Designing a minibinder against a halobacterial methyltransferase

The starting design is an 81-residue minibinder that lays a strand and helices against methyltransferase type 11 from Halobacteria. All structures and outcomes here are computed rather than measured, so each effect on binding is a prediction.

Target sequence: MHEFYQKKGVPENVDLVTSDVADLPFDDGAIDAAFSTMTYHEFASDESLAEIRRVLAADGRLVIVDWAATGTGENGPPVDERYSADEAVEALRDAGFTIEHEAVRPETFLLIATLE

Starting design: QRFEKVIGFDPPFPSGPGVEIWPYRGRASDFAAEVVKKNFKNASEKLKRRALFMIEEAREEIEDPEIKSVFSAMAEALREL

Backbone model:
Amino acid sequence: MHEFYQKKGVPENVDLVTSDVADLPFDDGAIDAAFSTMTYHEFASDESLAEIRRVLAADGRLVIVDWAATGTGENGPPVDERYSADEAVEALRDAGFTIEHEAVRPETFLLIATLE
Amino acid sequence: QRFEKVIGFDPPFPSGPGVEIWPYRGRASDFAAEVVKKNFKNASEKLKRRALFMIEEAREEIEDPEIKSVFSAMAEALREL
């Protein structure tokens, strides 16, 4: 769904706002790198990961940092709102990504993924 | 490795769900700093500290210099707010 929207609080130079990562407005292979911090748990789905994979260039990178469900909730949102690193890895692999790097800390995880 | 066409899925906003997509042509670290400045300019101190905590934890684990520079730029931008 690529509808033009009213831009709230970010009026200049923003081309679009979307709440649905499952329908990205880019051609296949158009993007060199995609960065997600604090948002994976809000958009994670088979459809969103397939779209990210579609738009990434063959040598592109997906970088995900989010709160880890294995944490205590001390330094972030409640753990029931989170994914574990293992769940994210499984979802990425199921979508066809190769995990280039994984780091898990008590409250956060980092994944760097490639199309291989 | 250089990144010339980058997208970011923006951090949480105060007012609800949404992923802002920011196509950018140029250095990913410059883009990342601009995104942080725009998205966090009105953020609470609590939200900024949580974001900085997460970004610094990731930066410490990243060895790729291009990716690490993106996280360094985000952290620097957050500290300046």

The binder's first strand pairs with the target backbone from Asp32 to Phe35, and its second strand touches target Val14 and Phe26. Its second helix runs past target Trp67 and Arg105, while its third covers target Phe35 and Val63. Each design is made from the best one so far, called the template.

1. Would you expect F3S+V19R to loosen this binder's hold on the target? Yes, the predicted hold loosens. In the binder's loops, Arg19 gains a salt bridge to target Glu42 and backbone pairing with target Ser19, but Ser3 gives up phenylalanine's packing against target Asp32, Ala33, Phe35 and Arg61. That loss may outweigh the gains.

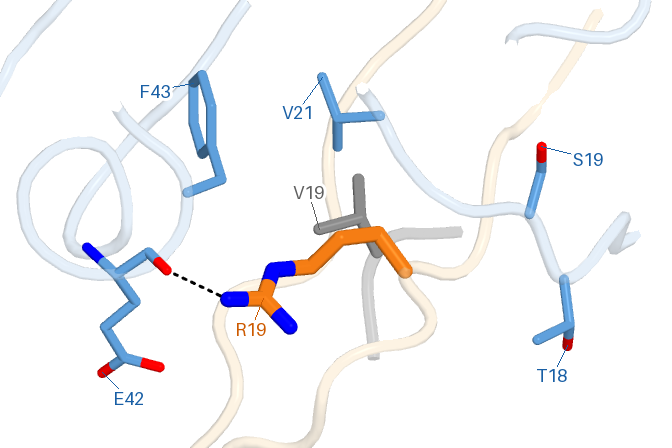
V19R beside target Ser19, Val21 and Glu42, with the old side chain gray, the new one orange and target residues blue. Each close-up shows one of several predicted models, with close polar atoms joined by dashes; the discussion ignores those that don't recur across predictions.

2. Does E57K+F71Q improve complementarity at the interface? No, predicted binding is far worse, and no reliable pose emerges. Binder Glu57 forms a salt bridge with target Arg105, which lysine would probably repel. Binder Phe71 covers a largely nonpolar patch that may suit glutamine poorly. Either helix edit could be responsible.

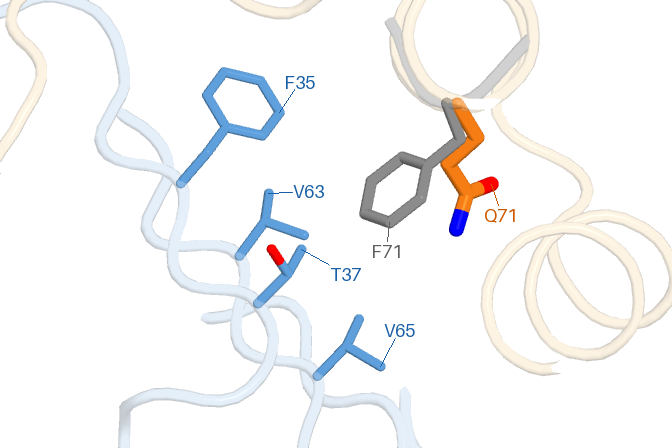
F71Q, laid onto the template's pose, with target Phe35, Thr37, Val63 and Val65.

3. Does the I21K+F71H design still hold onto the target as well as before? No, its predicted hold is much weaker, and its placement is uncertain. In the template, Ile21 rests on target Phe26 and Phe71 on the patch around target Phe35. Both edits put polar groups against greasy surfaces, a plausible cause.

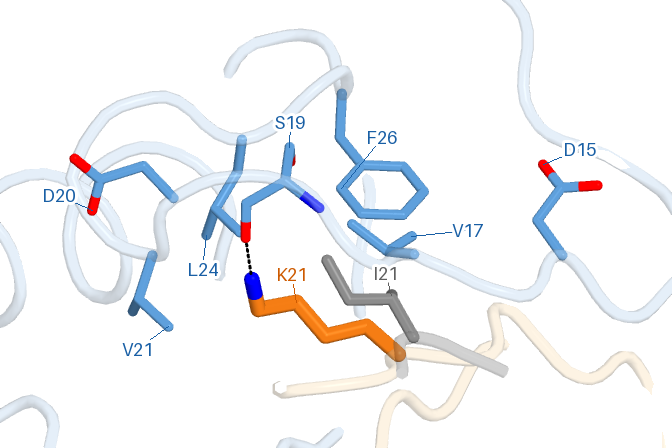
I21K near target Val17, Val21 and Phe26.

4. Would you expect F3E+I7V+M54G to loosen the hold? Yes, the modelled hold loosens greatly, leaving no dependable pose. Binder Glu3 would bring a like charge toward target Asp32, Val7 shortens a packed strand residue, and Gly54 may destabilize the second helix. Their effects cannot be separated.

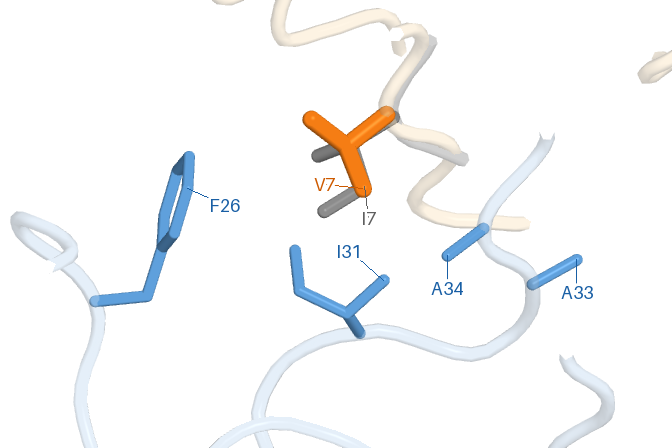
I7V near target Phe26, Ile31 and Ala34.

5. Does V6K+I7V improve the fit? No, predicted binding is about the same. On the first strand, Lys6 loses valine's contact with target Phe35, and Val7 keeps target Ala34 but not Phe26 or Ile31. The pose shifts, drawing binder Phe3 off target Asp32 and Ala33. The contacts do not explain why this is tolerated.

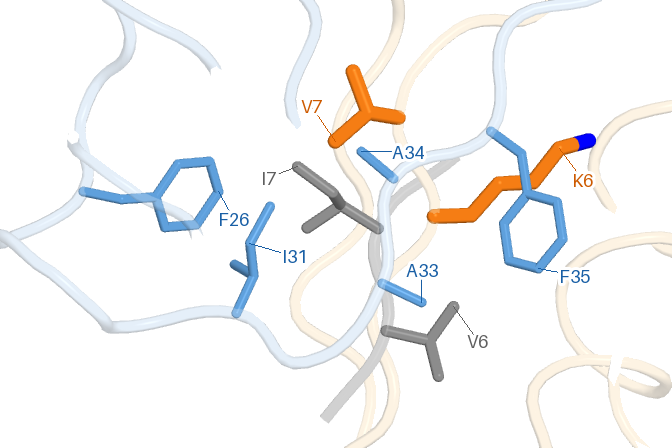
I7V and V6K with target Phe26, Ala33, Ala34 and Phe35.

6. Does the F3N+V6Y design hold on as well as the template? No, it is predicted to hold less well. Binder Tyr6 rests on target Ala33 instead of Phe35, and binder Asn3 only grazes target Asp32. The new strand ring apparently cannot replace the one removed from the loop.

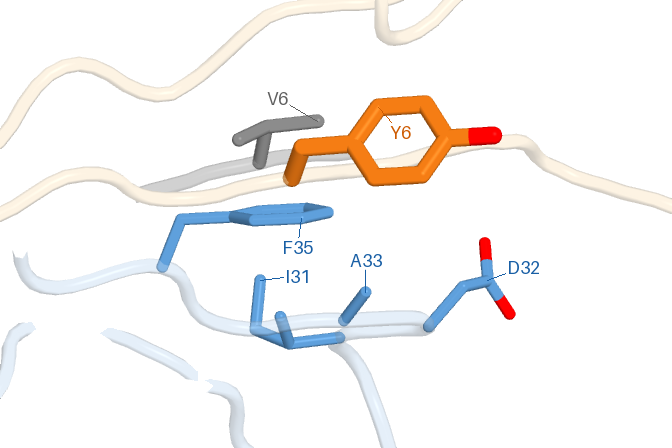
V6Y beside target Asp32, Ala33 and Phe35.

7. Would you expect G8L+P17K+M54A to loosen the hold? No, the predicted hold tightens, and this becomes the template. Binder Leu8 packs against target Phe35, which glycine hardly reaches, while loop residue Lys17 makes no lasting contact. Binder Ala54 keeps only target Met38 and Trp67 from methionine's broad footprint. Added strand packing and a smaller helix residue may let the binder settle better.

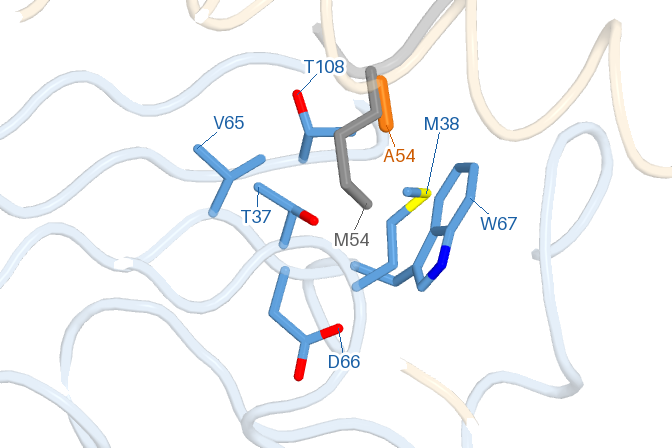
M54A among target Met38, Val65, Trp67 and Thr108.

8. Does E34I+E60H improve complementarity? No, computed binding worsens. Ile34 in the binder's first helix gains contact with target Pro11, but binder His60 loses glutamate's salt bridge to target Arg105, and binder Glu57 loses its hydrogen bond to target Thr108. These polar contacts may matter more than the added packing.

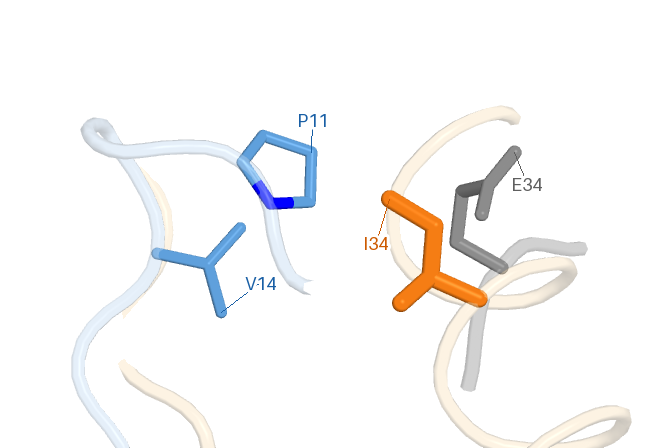
E34I beside target Pro11 and Val14.

9. Does the K5R+V19S+E61Q design hold on as well as before? No, its predicted hold is weaker. Binder Arg5 adds a salt bridge to target Asp32, but binder Ser19 loses valine's packing against target Val21, Thr39 and Phe43. Binder positions 60 and 61 also lose their salt bridges to target Arg105. The new charge pair seems insufficient compensation.

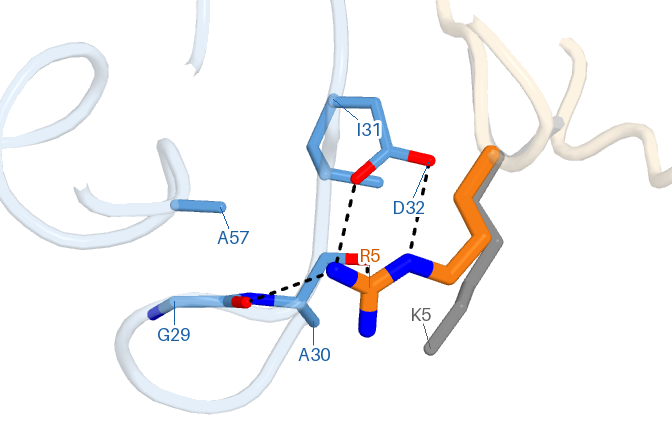
K5R beside target Ala30 and Asp32.

10. Would you expect F13W+E61P to loosen the hold? Yes, it is predicted to loosen. The binder's loop residue Trp13 finds no stable partner. Binder Pro61 still touches target Ala103 and Arg105, but positions 57 and 61 lose their salt bridges to that arginine. Proline may also distort the helix end.

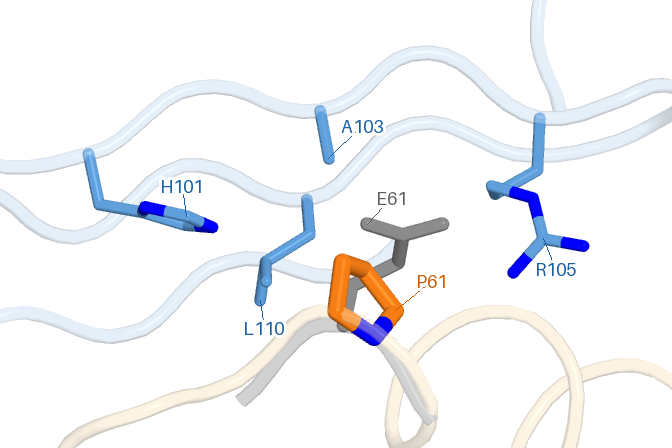
E61P with target His101, Ala103 and Arg105.

11. Does D10F+Y24F improve the fit? Yes, predicted binding improves, and both edits join the template. On the first strand, Phe10 packs against target Thr37 and Met38, whereas aspartate only brushes target Thr39. Binder Phe24 has less contact than tyrosine with target Asn13 and Val14. The new nonpolar packing is a likely contributor, though it is not tested alone.

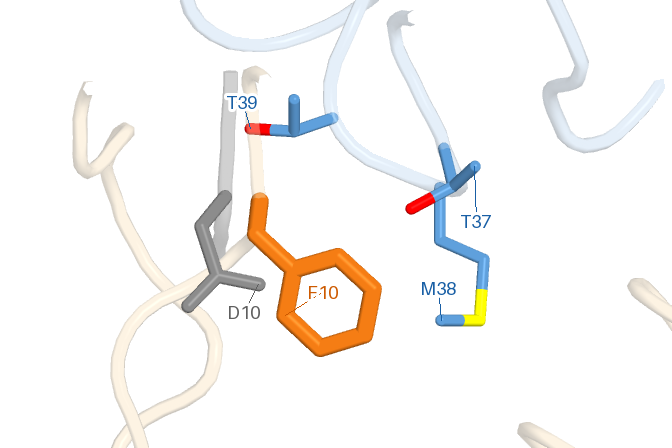
D10F beside target Thr37, Met38 and Thr39.

12. Does the E20Q+P23K design hold on as well as before? Yes, it is predicted to hold even better, and it becomes the template. Binder Gln20 keeps the contact with target Leu16. Binder Lys23 retains packing against target Val17 and Phe26 and adds a backbone hydrogen bond with target Asp15. Unlike proline, lysine has a backbone NH, which probably helps extend the second strand's pairing.

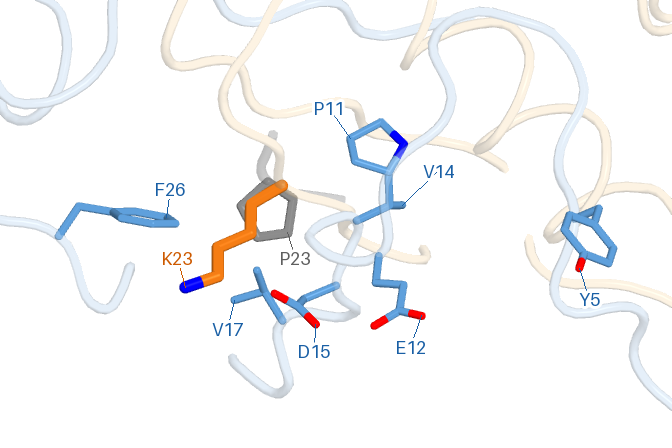
P23K with target Val14, Asp15, Val17 and Phe26.

13. Would you expect F10L+A54V+E80V to loosen the hold? No, the modelled hold is essentially unchanged. Binder Leu10 only skims target Thr37, binder Val54 adds contact with target Thr108, and position 80 stays off the interface. Binder Phe53 leaves target Trp67 and Asn75. These changes may be minor or may offset one another.

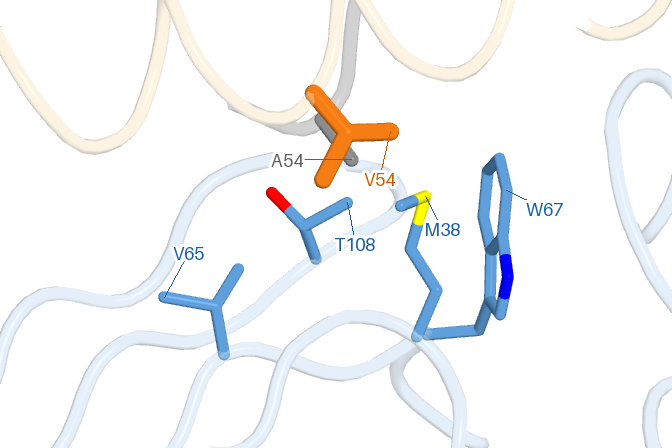
A54V among target Met38, Trp67 and Thr108.

14. Does K5E+R50Q+F53R improve complementarity? No, predicted binding stays about level. Binder Glu5 keeps backbone bonds to target Asp32 despite the charge reversal, suggesting that the backbone matters most here. In the second helix, Gln50 hydrogen-bonds to target Asn75, while Arg53 loses the ring's contacts with target Trp67 and Asn75.

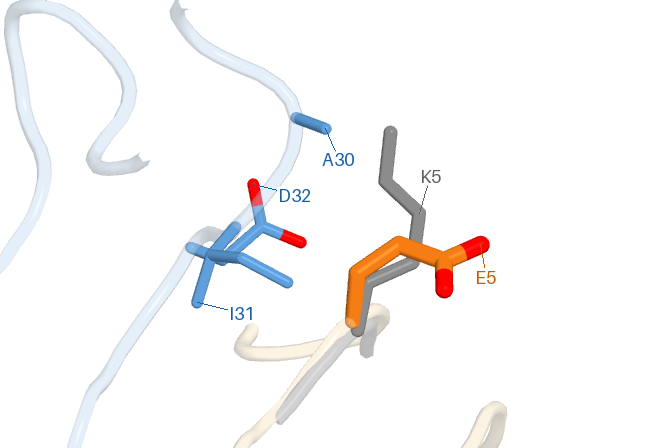
K5E beside target Ala30, Ile31 and Asp32.

15. Does the G18P+I21L design hold on as well as the template? No, its computed hold weakens. Binder Leu21 keeps pairing with target Val17, but binder Pro18 loses glycine's backbone hydrogen bonds to target Thr39 and Glu42. The salt bridge that binder Lys17 makes to target Glu81 in this template also disappears, suggesting a displaced loop.

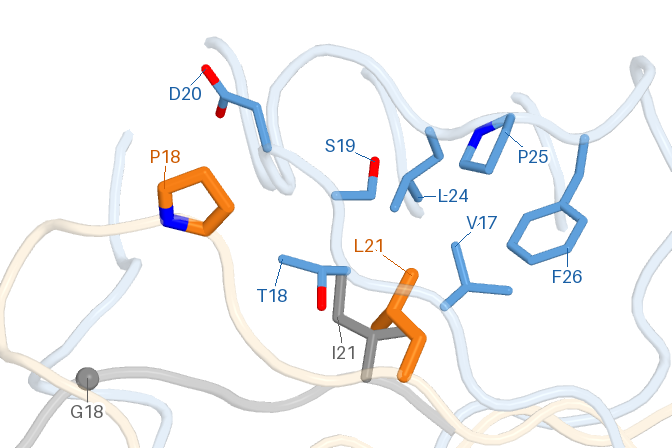
I21L and G18P with target Val17, Thr18, Ser19 and Phe26.

16. Would you expect I21W+A51L to loosen the hold? Yes, the predicted hold loosens. Binder Leu51 touches target Met38 as alanine does, and binder Trp21 reaches target Leu24, Pro25 and Phe26. However, binder Phe9, Lys17 and Gly18 lose contacts with target Phe43, Glu81 and Thr39, respectively. The extra bulk may push them out of place.

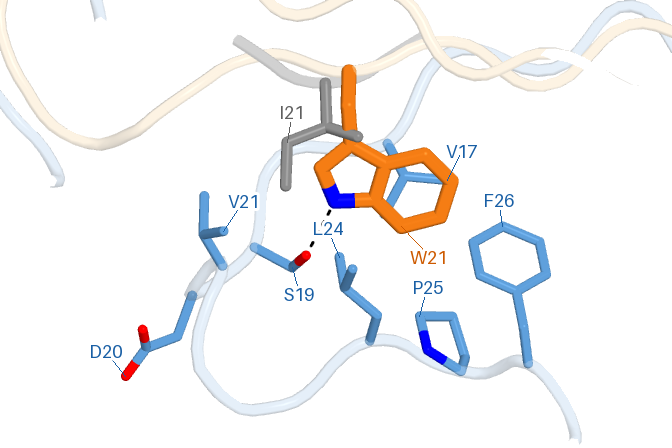
I21W among target Val17, Leu24, Pro25 and Phe26.

17. Does F3P+K17V improve the fit? No, predicted binding worsens sharply. Binder Pro3 abandons the patch around target Phe35 and Arg61, and binder Val17 cannot make lysine's salt bridges to target Glu42 and Glu81. Both loops probably lose an anchor.

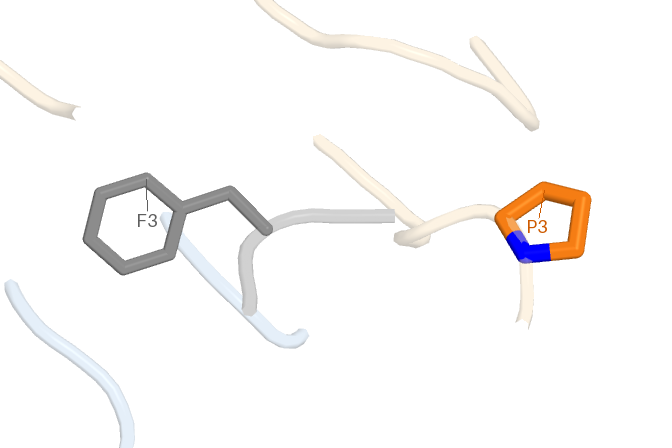
F3P, with the old binder laid onto the new pose and no target residue near enough to draw.

18. Does the E4Y+V70M design hold on as well as before? Yes, it is predicted to hold about as well, and the template stays. Binder Tyr4 keeps the backbone hydrogen bond to target Asp32, and Met70 in the third helix covers target Phe35 as valine does. Each seems to fill its predecessor's role.

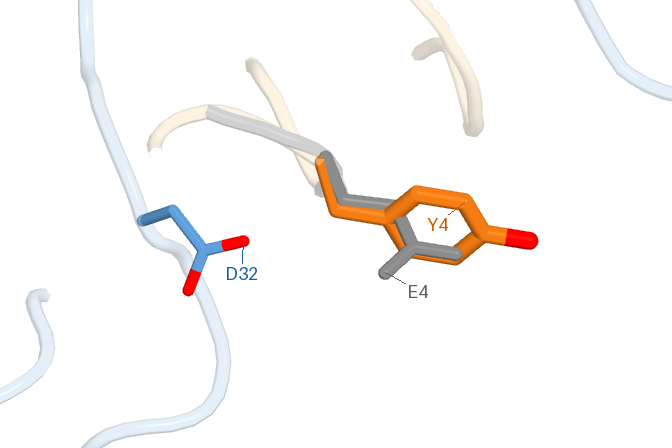
E4Y beside target Asp32.

The best overall is design 12, which carries G8L+D10F+P17K+E20Q+P23K+Y24F+M54A. It is predicted to bind far better than the starting design, with a confidently modelled interface.

Final sequence: QRFEKVILFFPPFPSGKGVQIWKFRGRASDFAAEVVKKNFKNASEKLKRRALFAIEEAREEIEDPEIKSVFSAMAEALREL

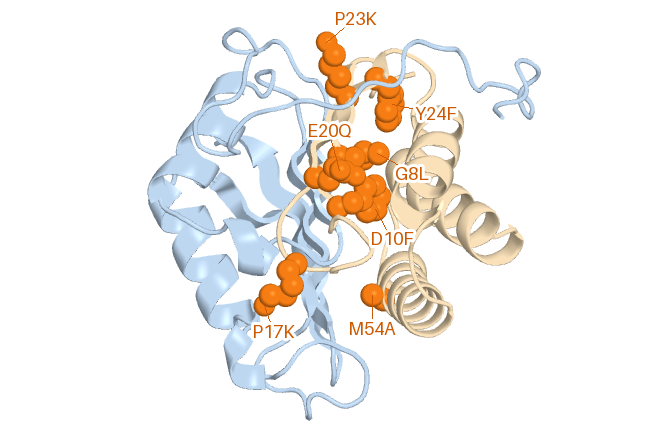
The whole final complex, with the target pale blue, the binder pale orange and side chains that differ from the start as orange spheres.

The predictions favor a binder that pairs backbones with target Asp32 to Thr37 and Asp15 to Val17. Because edits come in groups, individual preferences are inferences. The surface around target Phe35 and Thr37 suits nonpolar side chains, supplied by binder Phe3, Leu8, Phe9, Phe10 and Phe71. The binder's loop and second strand favor a positive charge at 17, glycine at 18, modest branched residues at 19 and 21, and a backbone NH at 23. Its second helix favors alanine or valine at 54, with acids at 57, 60 and 61 facing target Arg105.

The predictions disfavor removing the binder's rings at 3 and 71, neutralizing or reversing those acids, and placing proline at 18 or 61, polar residues at 19, or charge or bulk at 21. Binder positions 4, 5, 50, 53 and 70 appear more forgiving.